Designing a minibinder against a Sphingomonas heme-binding protein

A phenylalanine on a helix, flanked by alanines and a tyrosine, is the landmark of this site on a heme-binding protein from Sphingomonas. All structures and binding outcomes here are computed, not measured.

Target sequence: MPLPSCAGSRSKPKQGSIRYDRFGRHDVTLTLAEAQAMAAAVQDAATTRALQPLAIVVLDAGSHDLVVLRSERAGFYRVEIARAKATSCLGMGLDGAELADRAKAAPAFYAALAATMSGGMLPMPGGVLLRDATGMVVGAVGVSGDTGANDDLAIRDGLTAVRQTS

Starting binder: HKLTLKEVMKEFPKILLAALESGDKEEAEEQFEKVAEEGDPDDEEIRQLQNEFVFILKMMLEKKDPNQRRNFFDILQALIKFLES

Predicted starting complex, target first:
Amino acid sequence: MPLPSCAGSRSKPKQGSIRYDRFGRHDVTLTLAEAQAMAAAVQDAATTRALQPLAIVVLDAGSHDLVVLRSERAGFYRVEIARAKATSCLGMGLDGAELADRAKAAPAFYAALAATMSGGMLPMPGGVLLRDATGMVVGAVGVSGDTGANDDLAIRDGLTAVRQTS
Amino acid sequence: HKLTLKEVMKEFPKILLAALESGDKEEAEEQFEKVAEEGDPDDEEIRQLQNEFVFILKMMLEKKDPNQRRNFFDILQALIKFLES
Repeated sequence: MPLPSCAGSRSKPKQGSIRYDRFGRHDVTLTLAEAQAMAAAVQDAATTRALQPLAIVVLDAGSHDLVVLRSERAGFYRVEIARAKATSCLGMGLDGAELADRAKAAPAFYAALAATMSGGMLPMPGGVLLRDATGMVVGAVGVSGDTGANDDLAIRDGLTAVRQTS
Repeated sequence: HKLTLKEVMKEFPKILLAALESGDKEEAEEQFEKVAEEGDPDDEEIRQLQNEFVFILKMMLEKKDPNQRRNFFDILQALIKFLES
């Protein structure tokens, strides 16, 4: 049953591996409050770096939107790009900068993935996995609006700031 | 009469999927090489593709995060269906 299941999750737990949920549960998930803090830290970093207007998307581990922010001057497509960057990280288990390098080395594979995932595969810098203290992925953040490299730097600065205030 | 990149691309995901279920990394690497040896030797992208699949194999079998492995397993199944359609 519970799979929690439930949890929205369309994130089926699969069957088959219910060991950890026997007598109690220790769930570590990215909360809305944490996602909001992350998005704010990224925006603060972007302002400090004088970046172009950004869209920022924070997803949970099931690839559901927790936070979607768009500066009012960011282009209309920037939210979709930011989300695709974050979703790509969750799907492949890699940050966007590494995905970008790998896509250059194996373009046919990443093209097929993009066709299969219907706009959810964008192997570019500006997407970063969010991990808990044990290293498990709890979500991802994606950013679009400046260069991919600068989008990525805003995320890295934001991560540093969140870790220092928590 | 050598396999094209497209034909190799249909085979590699199946090999990887089987390896994710069995855990047998060495068998998968041997199967990738067997398929790549049948490929067009003039198509450098075939070996680049092999390198990518070997990387993914190692990454997924060495990770301790079951959610990431499950996500990728689902992506592979969808990719196989897409490539066969």

That phenylalanine is the target's Phe109. The binder has 85 residues, so higher numbers always belong to the target, and lower ones to the binder unless stated. Each design modifies the running best, initially the starting binder.

1. Problem: Would you keep L5M/F53Y/F55V or drop it? Solution: Drop it; predicted binding suffers greatly. Originally Leu5, in helix 1, meets target Ala108, while in helix 3 Phe53 meets Phe109 and Phe55 lies against Leu94 and Arg102. The variant cannot be placed reliably. Adding a hydroxyl at 53 or shrinking 55 could disturb these contacts, but neither is tested alone.

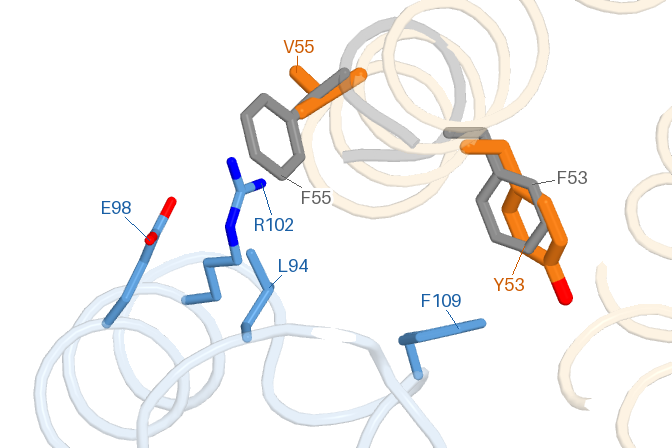
F55V and F53Y with target Leu94, Glu98, Arg102 and Phe109; old side chains are gray, new ones orange and target residues blue. The close-ups each come from a single predicted structure, whose polar contacts are dashed; only those that persist from model to model count as bonds in the text.

2. Problem: If F53W/K63H were made, would predicted binding suffer? Solution: Yes, severely. Phe53 touches target Phe109, and the loop residue Lys63 grazes Gly93. No dependable binding arrangement emerges afterwards. Tryptophan may be too bulky, though the histidine could share the blame.

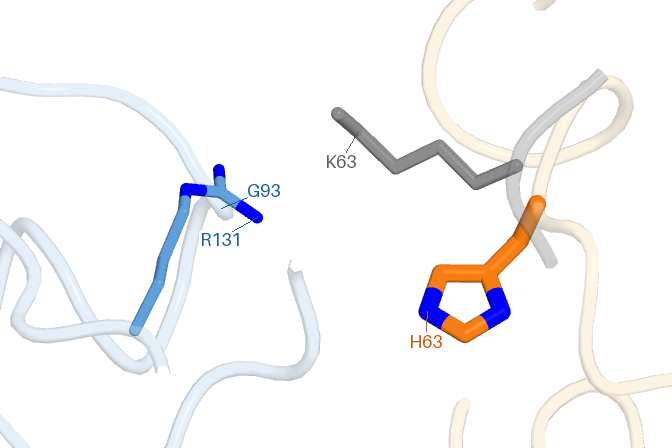
K63H, overlaid on the earlier design's pose, with target Gly93 and Arg131.

3. Problem: What's the verdict on L5F? Solution: Unfavourable, with much weaker predicted binding. Phe5 meets target Ala108 just as leucine does, while Glu45 loses contact with Pro107. The ring gains no new partner, but these small changes hardly explain so large a drop.

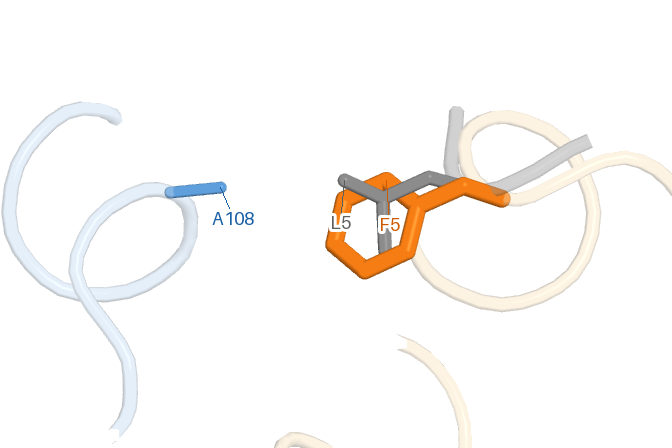
L5F with target Ala108.

4. Problem: True or false: E52M/F55Y/R70E would outperform the running best in predicted binding. Solution: False, it would badly underperform, and its placement is uncertain. Glu52, in helix 3, forms a salt bridge with target Arg102 and a hydrogen bond with Tyr110. Methionine cannot replace that polar pairing, making it a likely culprit. However, Phe55 also gains a hydroxyl beside Leu94, and position 70, in helix 4 without a lasting target partner, reverses charge.

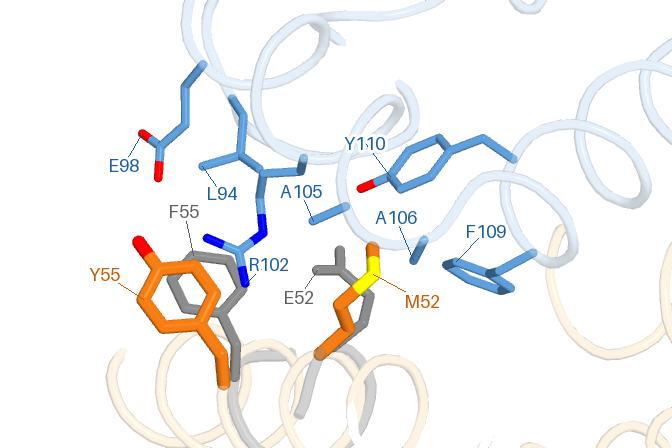
E52M and F55Y, overlaid on the earlier pose, with target residues including Leu94, Arg102 and Tyr110.

5. Problem: True or false: compared with the running best, F53I changes predicted binding very little. Solution: False; it deteriorates sharply. Swapping out the ring that touches target Phe109 is enough to leave the complex poorly defined. Isoleucine is hydrophobic too, so shape probably matters: it branches next to the backbone and has less reach.

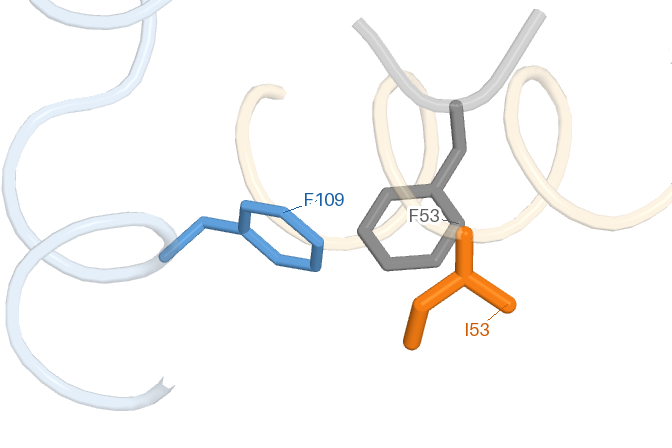
F53I with target Phe109.

6. Problem: Rate Q50E/F53Q/Q68E as positive, negative, or null for predicted affinity. Solution: Strongly negative, most likely, with no trustworthy placement. Gln50, in helix 3, has no regular target partner. The other substitutions put a polar amide where Phe53 meets target Phe109 and a charge where Gln68, in helix 4, meets Val137. Either could be costly against a nonpolar neighbour.

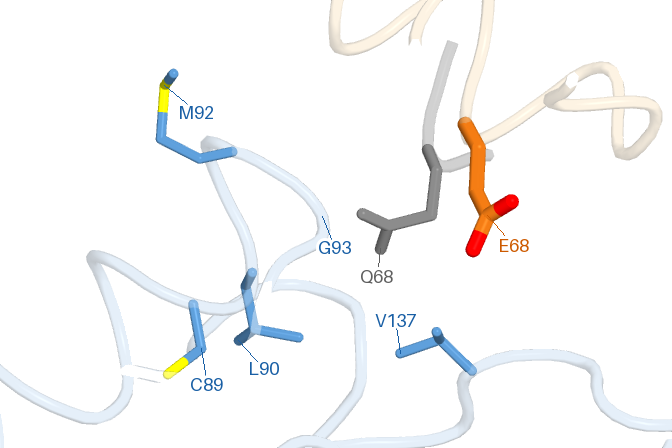
Q68E, overlaid on the earlier pose, with target residues including Met92, Gly93 and Val137.

7. Problem: Would you keep M59H or drop it? Solution: Keep it; predicted binding improves. Met59, in helix 3, only rests against target Leu94. Histidine retains that contact and hydrogen-bonds to the backbone of Met92 and Gly93. Met60 also reaches Met92, although Glu45 leaves Pro107. The gain probably comes from giving the target's backbone a polar partner. This design becomes the running best.

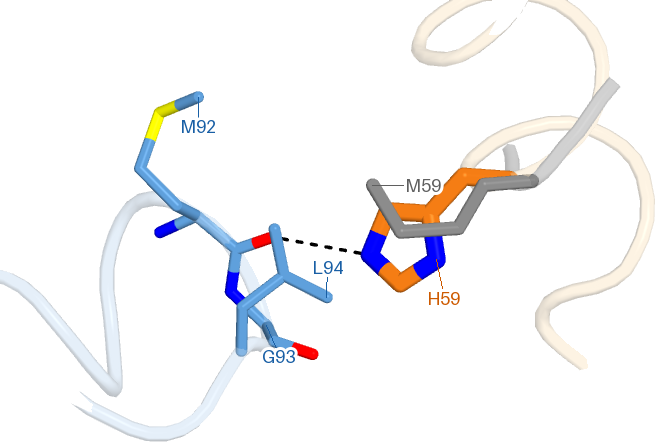
M59H with target Met92, Gly93 and Leu94.

8. Problem: If E52D were made, would predicted binding suffer? Solution: Yes, greatly. Glu52 lies against target Ala106 while bonding to Arg102 and Tyr110; with aspartate, no convincing complex emerges. The charge is preserved but the side chain is one carbon shorter, suggesting that reach is crucial.

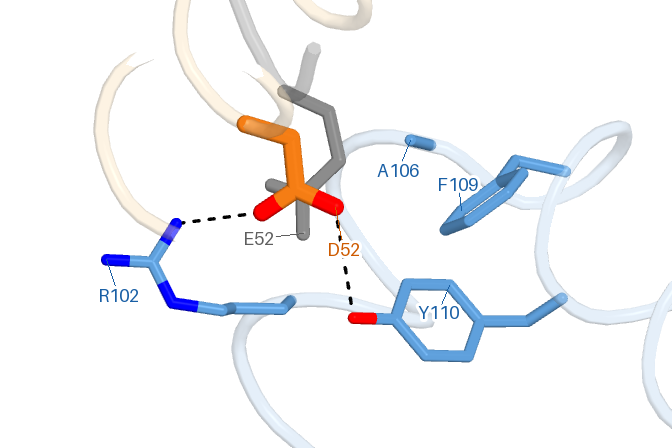
E52D with target Arg102, Ala106, Phe109 and Tyr110.

9. Problem: What's the verdict on F72L/L79F? Solution: Unfavourable, with weaker predicted binding. In helix 4, Phe79 adds target Leu113 and Thr116 to leucine's contacts with Phe109 and Ala112. But Leu72 only brushes Gly91 and Met92, whereas Phe72 sits firmly against Met92. His59 also loses its bond to Met92, and Arg70 approaches the target's similarly charged Arg25. These costs may outweigh the added packing.

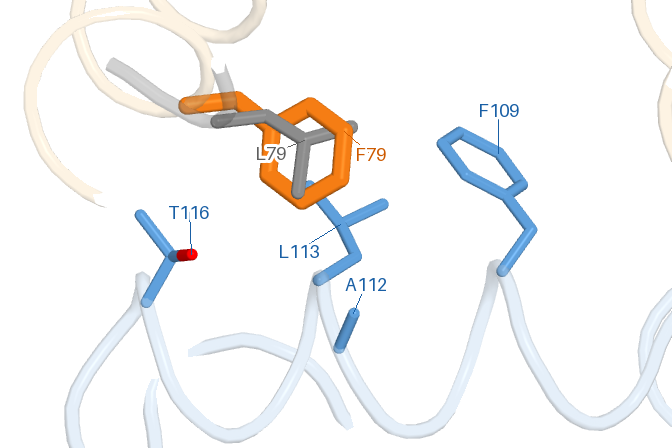
L79F with target Phe109, Ala112, Leu113 and Thr116.

10. Problem: True or false: L49F would outperform the running best in predicted binding. Solution: False, it would fall far short. Position 49, in helix 3, still meets target Phe109, and Glu52 joins it, but Met9 and Leu79 both lose hold of that ring. The larger side chain seems to crowd out its partners.

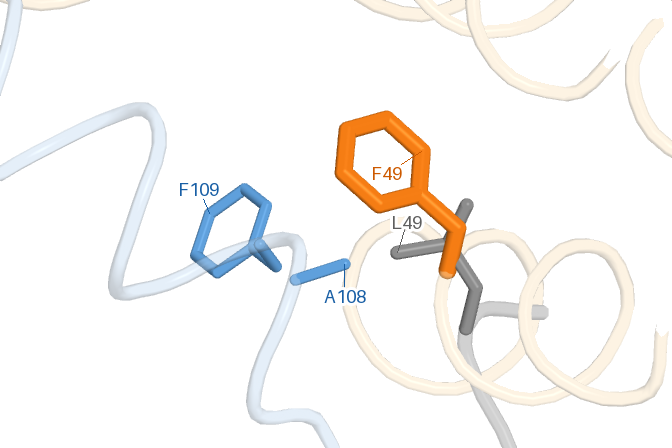
L49F with target Ala108 and Phe109.

11. Problem: True or false: D43S/F53M/I75V changes predicted binding very little. Solution: False; it improves, and all three substitutions carry forward. Loop position 43 stays clear of the target. Met53 keeps the Phe109 contact, perhaps because a flexible, unbranched chain fits where isoleucine does not. Val75, in helix 4, retains target Gly91 but gives up Met117. Elsewhere Met9 gains Ala108, Ile56 gains Met92, and Asp65 hydrogen-bonds to the Val137 backbone, while Lys63 loses a bond to Gly93 and Gln68 leaves Val137. No substitution can be credited individually.

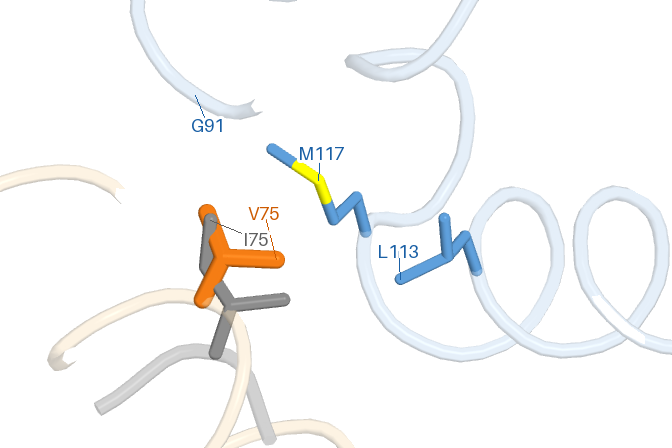
I75V with target Gly91, Leu113 and Met117.

12. Problem: Rate L5F/K64R as positive, negative, or null for predicted affinity. Solution: Null, most likely, so the running best stands. Phe5 firms up leucine's now faint contact with target Ala108, and the loop residue Arg64 skims Met136 as lysine does. Since L5F alone fares badly in design 3, its effect apparently depends on the surrounding sequence.

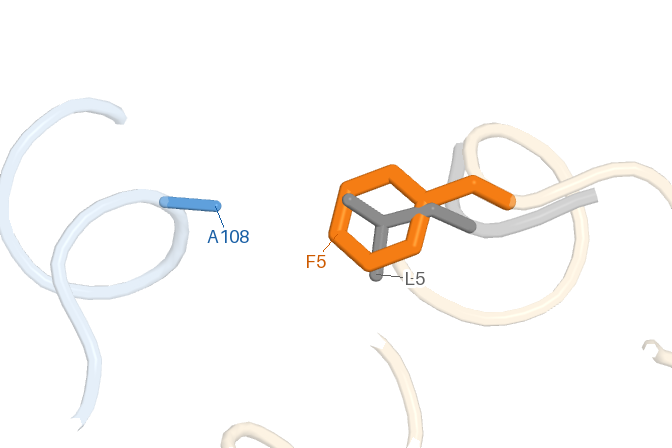
L5F with target Ala108.

13. Problem: Would you keep K64R/N67Q or drop it? Solution: Drop it; predicted binding suffers heavily. Asn67, in helix 4, touches the target's Ala61 and hydrogen-bonds to the Val137 backbone. Glutamine keeps only the Ala61 contact, perhaps being too long for the bond. Position 64 also slips off Met136, and Gln68 trades Gly93 for Val137.

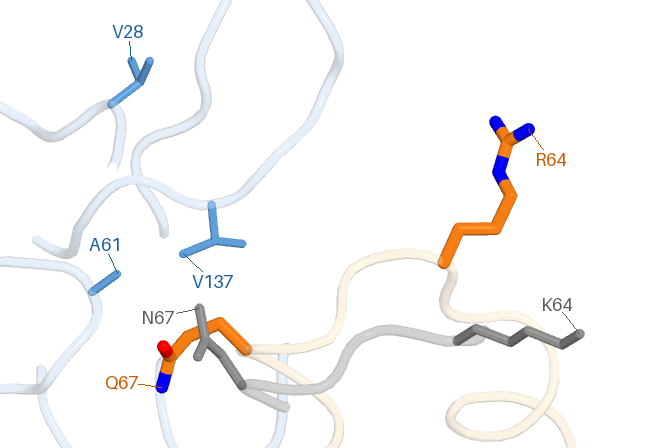
N67Q and K64R with target Val28, Ala61 and Val137.

14. Problem: If Q48E/K64R were made, would predicted binding suffer? Solution: Yes, considerably. The binder settles differently, with position 48, in helix 3, leaving target Ala105 and position 64 leaving Met136. K64R also appears in the neutral design 12, so it cannot simply be blamed. The contacts do not reveal why the binder moves.

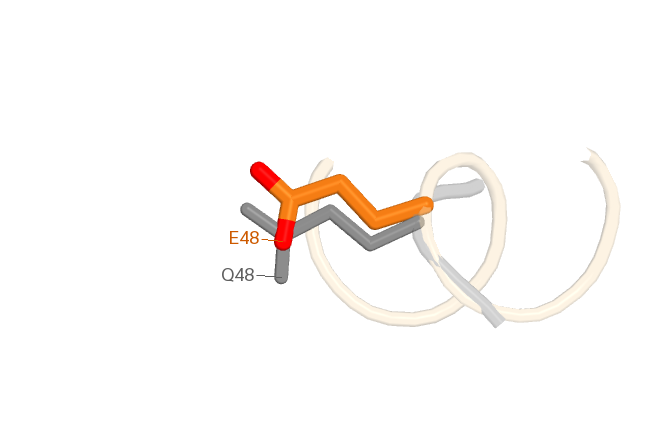
Q48E with the old binder overlaid on the new pose, and no target residue near enough to draw.

15. Problem: What's the verdict on Q48E/F82K? Solution: Favourable: predicted binding improves, and both substitutions carry forward. Glu48 keeps glutamine's contact with target Ala105 and adds Ala106. In helix 4, Lys82 retains Thr116 but loses phenylalanine's Ala115 contact, and Leu79 leaves Leu113. Charged side chains may suit these edge positions, but the contacts explain little, and design 14 shows that Q48E does not guarantee a gain.

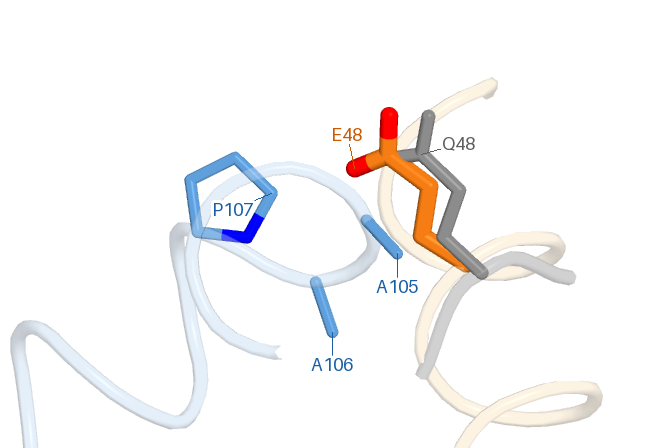
Q48E with target Ala105, Ala106 and Pro107.

16. Problem: True or false: V54I/N67Q would outperform the running best in predicted binding. Solution: False, it would underperform. Position 54, in helix 3, engages the target in neither form. Gln67 loses the Val137 hydrogen bond and scarcely reaches target Ala61. Lys63 loses its bond to Gly135 and Asp65 releases Val137, though Gln68 gains Val137 and Leu79 regains Leu113. Together with design 13, this suggests that asparagine's length suits this loop.

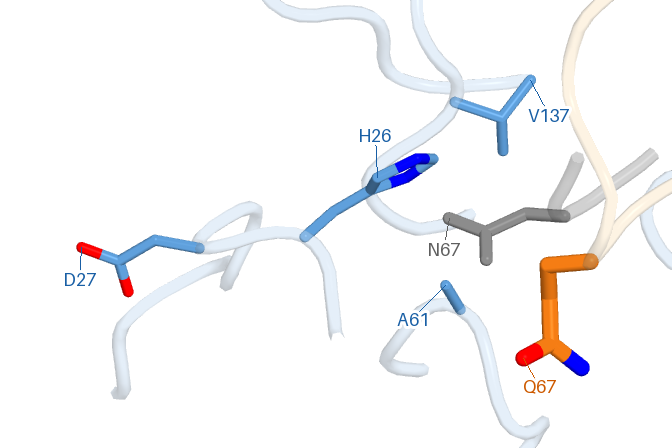
N67Q with target His26, Asp27, Ala61 and Val137.

The overall best is design 15, carrying D43S/Q48E/F53M/M59H/I75V/F82K. Its interface is modelled with confidence, and its predicted binding is far better than the starting binder's.

Final binder: HKLTLKEVMKEFPKILLAALESGDKEEAEEQFEKVAEEGDPDSEEIRELQNEMVFILKHMLEKKDPNQRRNFFDVLQALIKKLES

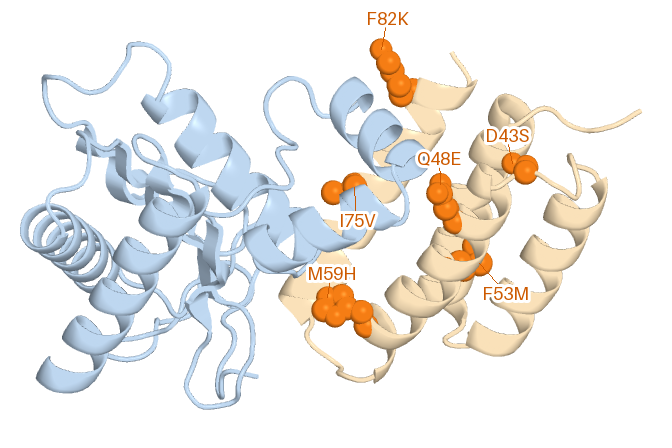
The final complex, with the target pale blue, the binder pale orange and side chains differing from the start as orange spheres.

The predictions favour surrounding target Phe109 with well-fitted hydrophobic side chains: the binder's Met9, Phe12, Leu49, Ile56 and Leu79. Methionine is accepted at 53, whereas isoleucine fares badly, as do combinations containing tyrosine, tryptophan or glutamine there. Phe55 covers target Leu94 and Arg102, and Phe72 covers Met92.

They also favour polar side chains of the proper length: glutamate at 52 for target Arg102 and Tyr110, histidine at 59 for the Met92 and Gly93 backbone, and Asp65 and Asn67 for the Val137 backbone. Avoid shortening 52 or putting phenylalanine at 49 and, less certainly, lengthening 67 or shrinking 72.